Scientist: The target is a bacterial XRE-family plasmid maintenance system antidote protein: MTRITTHPGEILKEEFMVPYELSASKLSGYLGVPLSRITEIVREKRGVSADTAIRLAKFFGTTPEFWTNLQARHDFSKIQAEKKTELQRIPTCQEVGACMVS

The starting binder is a nanobody: QVQLQESGGGLVQPGGSLRLSCAASGFISSLTEESWVRQAPGEGREWVSYIKSASGRIYYARSVKGRFTIARDNVKNTLYLLMDSLKSDDTAVYYCAREQLNITAGTVYEHWGQGTQVTVSS

Where do they meet?

Colleague: Numbering each chain sequentially, the binder's E33, E99 and E110 pair with target R3, the latter two also with R73. CDR2 lies against target I4, T6, E10 and E14, while CDR3 covers the target's hydrophobic I11, F66 and L70. All structures and outcomes here are computed predictions, untested by experiment.

Scientist: The first round is S55G/N102Q. In CDR2, S55 hydrogen-bonds to target E10; in CDR3, N102 grazes target F66. Does the pair sacrifice binding strength?

Colleague: Yes, predicted strength drops, so the start remains the incumbent. No reliable pose emerges. Losing the serine hydroxyl may matter, but neither mutation is isolated.

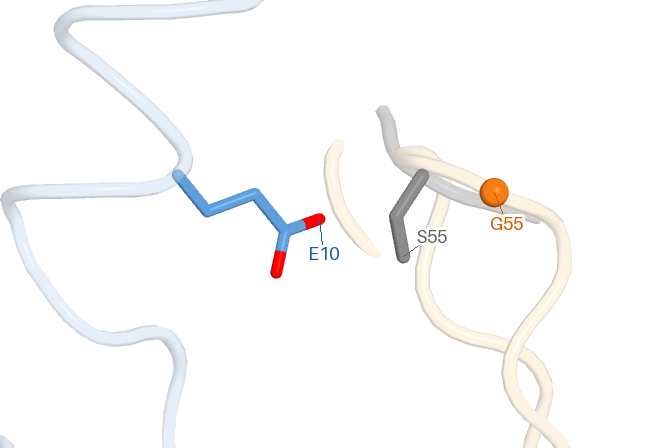
S55G beside target E10, with the old side chain gray, the new orange and target residues blue. Here and below, any dashes link polar atoms that lie close in one sampled model; the text counts only contacts that most of the models share.

Scientist: In CDR3, I103 rests on target F66, and A105 has no steady partner. If I103F/A105Y were made, would binding suffer?

Colleague: No, predicted binding would improve, and both carry forward. F103 reaches target E15 and F16 as well as F66, while Y105 makes a backbone hydrogen bond with target N69. Either could account for the gain.

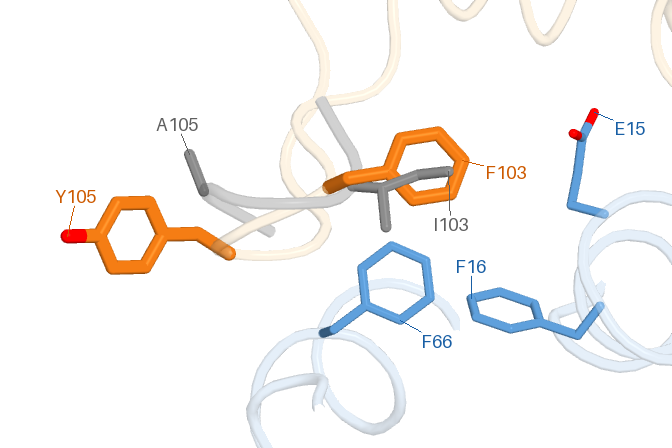
I103F/A105Y with target E15, F16 and F66.

Scientist: CDR1's E33 forms a salt bridge with target R3, S55 bonds to target E10, and CDR3's V108 leans on target R73. Rate E33Q/S55Y/V108R: helps, hurts, or neutral?

Colleague: Hurts badly in the prediction, so the incumbent stays. The binder's placement becomes uncertain. Lost charge, crowding and repulsion between arginines are all plausible causes.

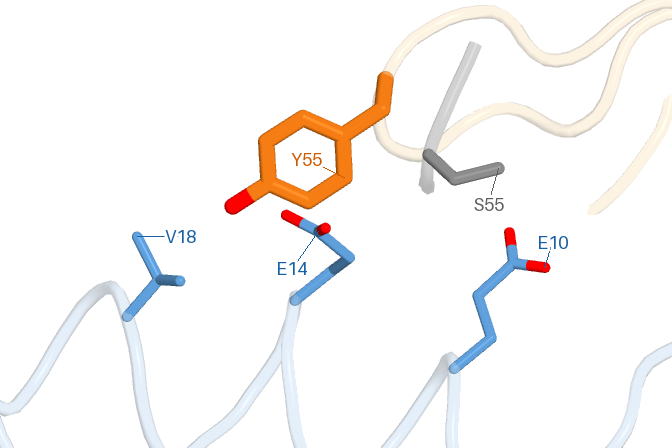
S55Y overlaid on the incumbent's pose, near target E10, E14 and V18.

Scientist: E33I/S55Y replaces the same partners of target R3 and E10. Does it do anything to binding at all?

Colleague: Yes, it greatly weakens predicted binding and is dropped. Again there is no dependable pose, so such a loss can occur without V108R, though these two mutations remain entangled.

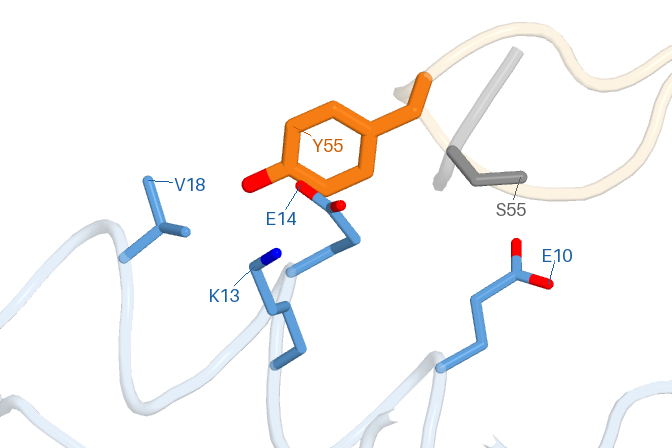
S55Y overlaid on the incumbent's pose, near target E10, K13, E14 and V18.

Scientist: Rate E33R alone, which reverses the charge facing target R3.

Colleague: Very harmful, most likely, and it is discarded. The model cannot settle the complex, but repulsion in place of a salt bridge is a reasonable inference.

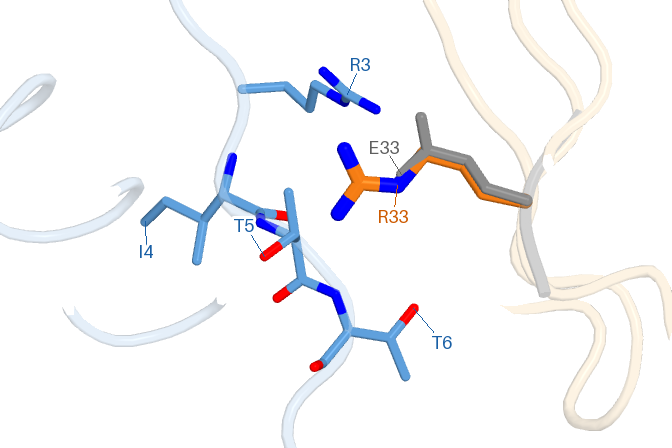
E33R overlaid on the incumbent's pose, near target R3, I4, T5 and T6.

Scientist: CDR1's T32 skims target T6 and I11, while CDR2's A54 sits against target E10, E14 and E15. Does T32L/A54S sacrifice binding strength?

Colleague: No, predicted strength improves, making this the incumbent. L32 nestles against target T6 and I11, S54 adds a hydrogen bond to target E15, and binder K52 settles against target T6. Better hydrophobic filling may help, but this round cannot divide the credit.

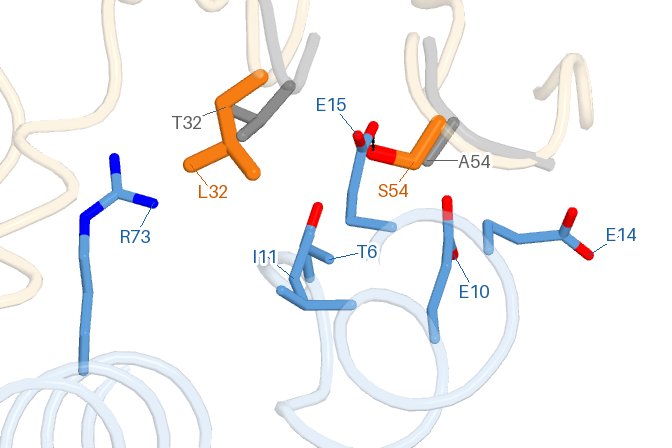
T32L/A54S with target T6, E10, I11, E14 and E15.

Scientist: CDR2's R57 forms salt bridges with target E10 and E44, as CDR3's E99 does with target R3 and R73. If R57S/E99Q were made, would binding suffer?

Colleague: Yes, predicted binding would suffer severely, so neither is kept. S57 has no stable contact, Q99 only brushes the target arginines, and neighboring contacts shift. Losing charge pairing at both sites is the likely cause.

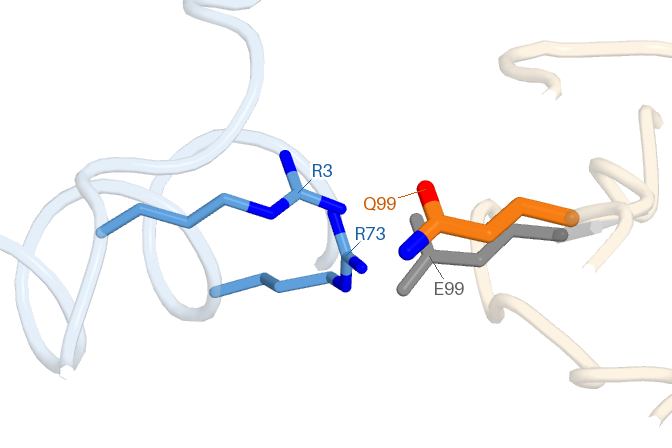
E99Q with target R3 and R73.

Scientist: E99D shortens that acidic partner of target R3 and R73. Helps, hurts, or neutral?

Colleague: Helps, by prediction, and it joins the incumbent. D99 keeps both salt bridges. Binder E33 gains contact with target T5 and hydrogen bonds to T6, although binder E110 loses its bridge to target R73. The shorter acid may let its neighbors fit better.

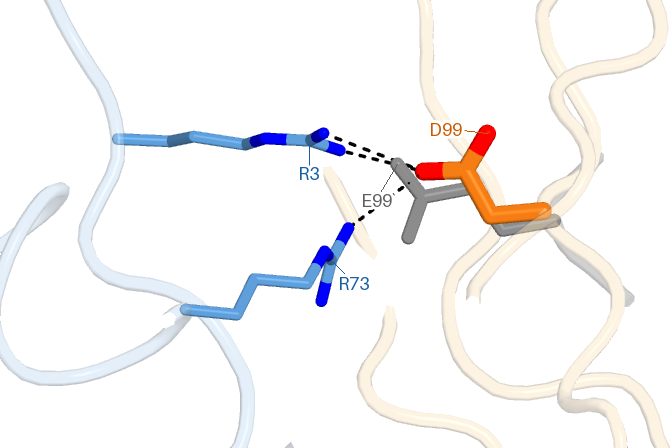
E99D with target R3 and R73.

Scientist: CDR2's Y50 lies against target R3 and hydrogen-bonds to the target's I4 backbone; F103 touches target F16 and F66. Does Y50W/F103I do anything to binding?

Colleague: Yes, it sharply weakens modelled binding, and the incumbent stands. Without a trustworthy pose, contacts cannot explain the loss.

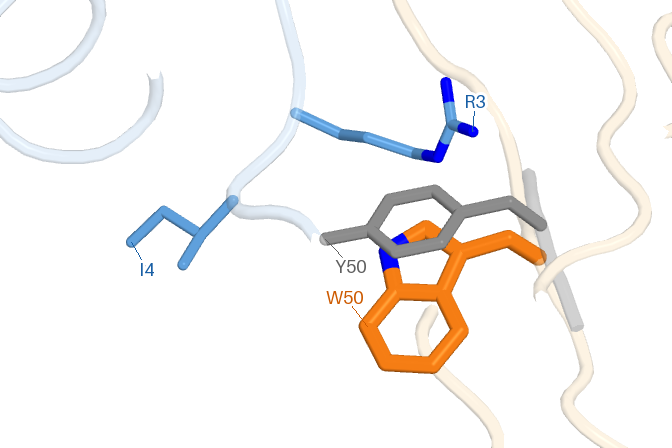
Y50W with target R3 and I4.

Scientist: E33 now engages target R3, T5, T6 and R73, CDR1's S35 grazes target R3, and F103 meets target F16 and F66. Rate E33D/S35T/F103S as a modification.

Colleague: Harmful, the prediction suggests, so it is set aside. D33 still bridges to target R3, and T35 hydrogen-bonds to it. However, S103 scarcely reaches target F66, and binder Y50 and K52 lose their bonds to the target's I4 backbone. Those losses may outweigh the new polar contacts.

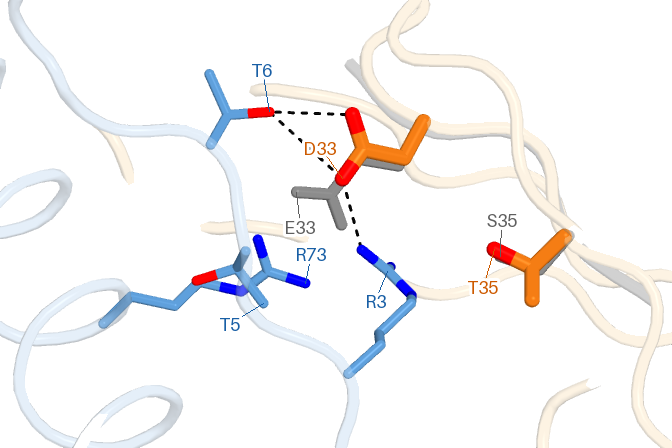
E33D/S35T with target R3, T5, T6 and R73.

Scientist: L32 fits against target T6 and I11. Does L32I sacrifice binding strength?

Colleague: Yes, predicted strength is sacrificed, and leucine stays. I32 hardly reaches either residue, and binder Y50 loses its bond to target I4. Branching nearer the backbone probably fills this spot less well.

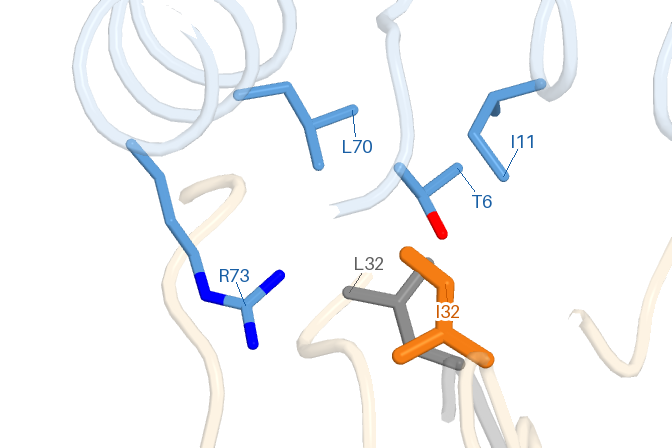
L32I with target T6, I11, L70 and R73.

Scientist: Y50 contacts target R3 and I4, S54 hydrogen-bonds to target E15, and F103 touches target F16 and F66. If Y50W/S54A/F103I were made, would binding suffer?

Colleague: No, predicted binding would actually improve, and all three carry forward. W50 lies against target T2 and R3, A54 stays against the target glutamates without the hydrogen bond, and I103 only skims target F66. Binder E110 regains target R73, while E33 lets go of target T5 and T6.

Only S54A separates this from the much poorer Y50W/F103I, so alanine makes the difference in this background. The contacts don't reveal why.

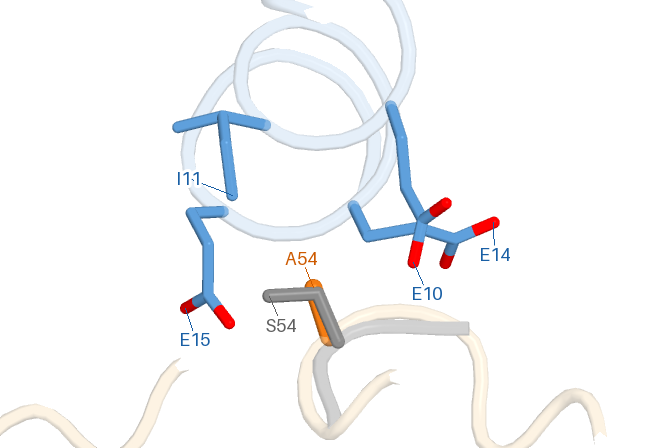
S54A with target E10, I11, E14 and E15.

Scientist: CDR3's T107 makes only glancing contact with target N69. Rate T107G: helps, hurts, or neutral?

Colleague: Hurts greatly, as computed, so threonine remains. G107 has the same faint contact, which leaves the loss unexplained. Glycine may make the loop too flexible.

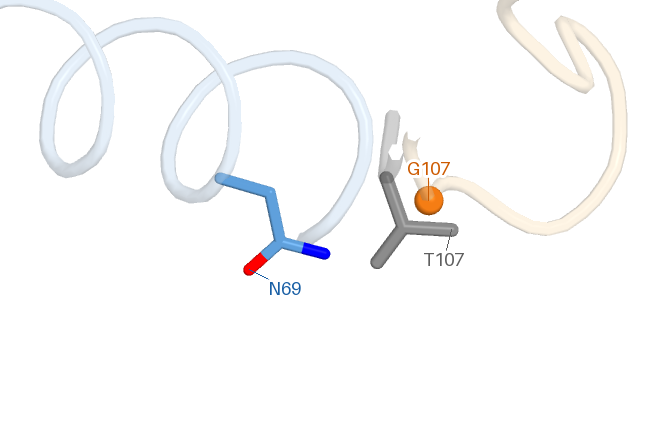
T107G with target N69.

Scientist: E33 pairs with target R3, and CDR3's G106 lightly touches target E65, F66, N69 and L70. Does E33A/G106L do anything to binding?

Colleague: Yes, expected binding is far weaker, and the incumbent holds. No convincing pose results. Alanine cannot form the salt bridge, and leucine may crowd the target helix; either could be responsible.

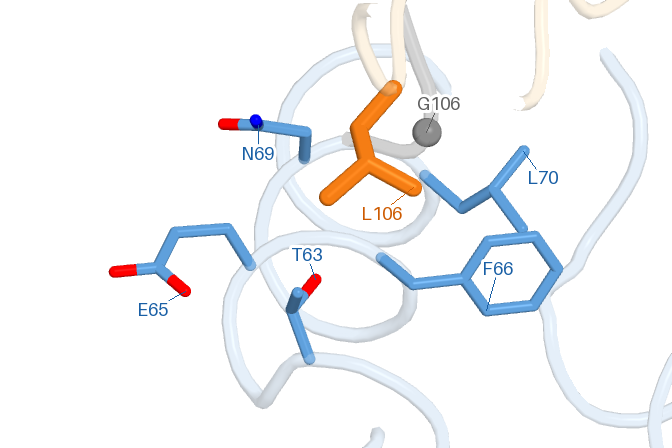
G106L overlaid on the incumbent's pose, near target T63, E65, F66, N69 and L70.

Scientist: Rate E33L, which swaps the acid facing target R3 for a hydrophobic side chain.

Colleague: Very harmful, according to the model, so glutamate stays. L33 touches target R3 and T5, and binder S35 gains a hydrogen bond to R3, but the salt bridge is gone, as is binder K52's bond to target I4. Contact alone apparently cannot replace the charge.

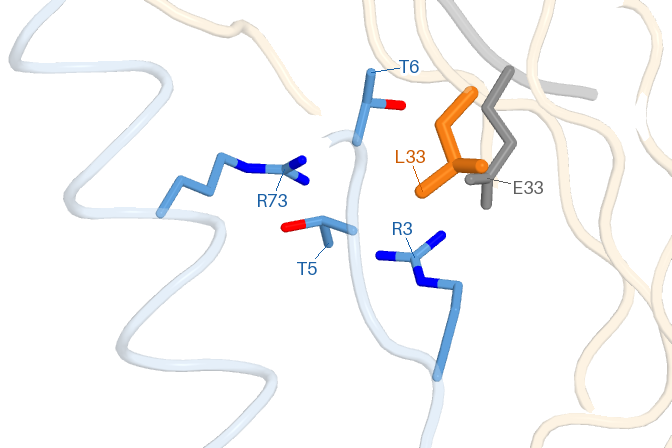
E33L with target R3, T5, T6 and R73.

Scientist: CDR3's L101 rests on target F66 and L70. Does L101D sacrifice binding strength?

Colleague: Yes, predicted strength falls steeply, and the mutation is rejected. D101 keeps target F66 but loses L70, and among other shifts, binder Y105 loses its bond to target N69. Burying a carboxylate against hydrophobic residues is probably costly.

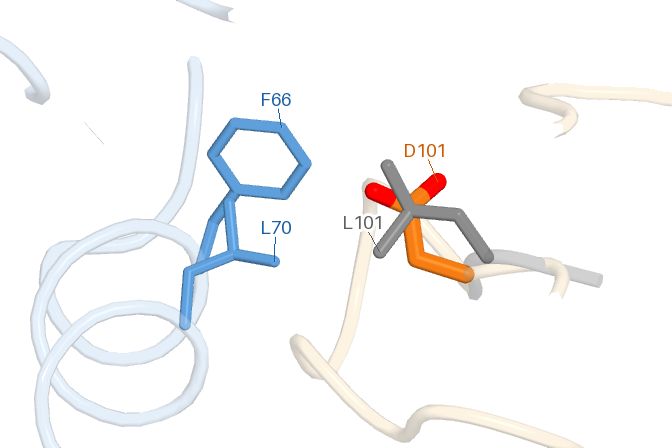
L101D with target F66 and L70.

Scientist: Which design ranks best overall?

Colleague: The incumbent from the Y50W/S54A/F103I round, which has a confidently modelled interface and far better predicted binding than the start. Positions 54 and 103 are back to their starting residues, leaving T32L/Y50W/E99D/A105Y: QVQLQESGGGLVQPGGSLRLSCAASGFISSLLEESWVRQAPGEGREWVSWIKSASGRIYYARSVKGRFTIARDNVKNTLYLLMDSLKSDDTAVYYCARDQLNITYGTVYEHWGQGTQVTVSS

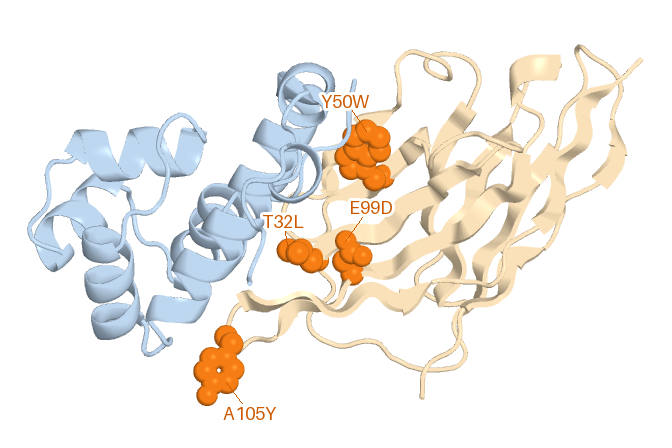
The final complex, with the target pale blue, the binder pale orange and side chains that differ from the start as orange spheres.

Scientist: So what does this target want from a binder?

Colleague: The predictions favor acids facing target R3 and R73: binder E33, D99 and E110, with aspartate ahead of glutamate at 99. They also favor leucine at 32 against target T6 and I11, and at 101 against target F66 and L70.

In the best model, binder K52, S55 and R57 supply polar contacts to target I4, E10 and E44 respectively, W47 and W50 lie against target R3, and Y105 bonds to target N69, though none of their contributions is isolated. With W50 and I103 present, alanine is preferred to serine at 54.

The predictions argue against removing or reversing the charge at 33, isoleucine at 32, an acid at 101 and glycine at 107. Replacing S55, R57 or G106 also fares poorly, but only combined mutations support that caution.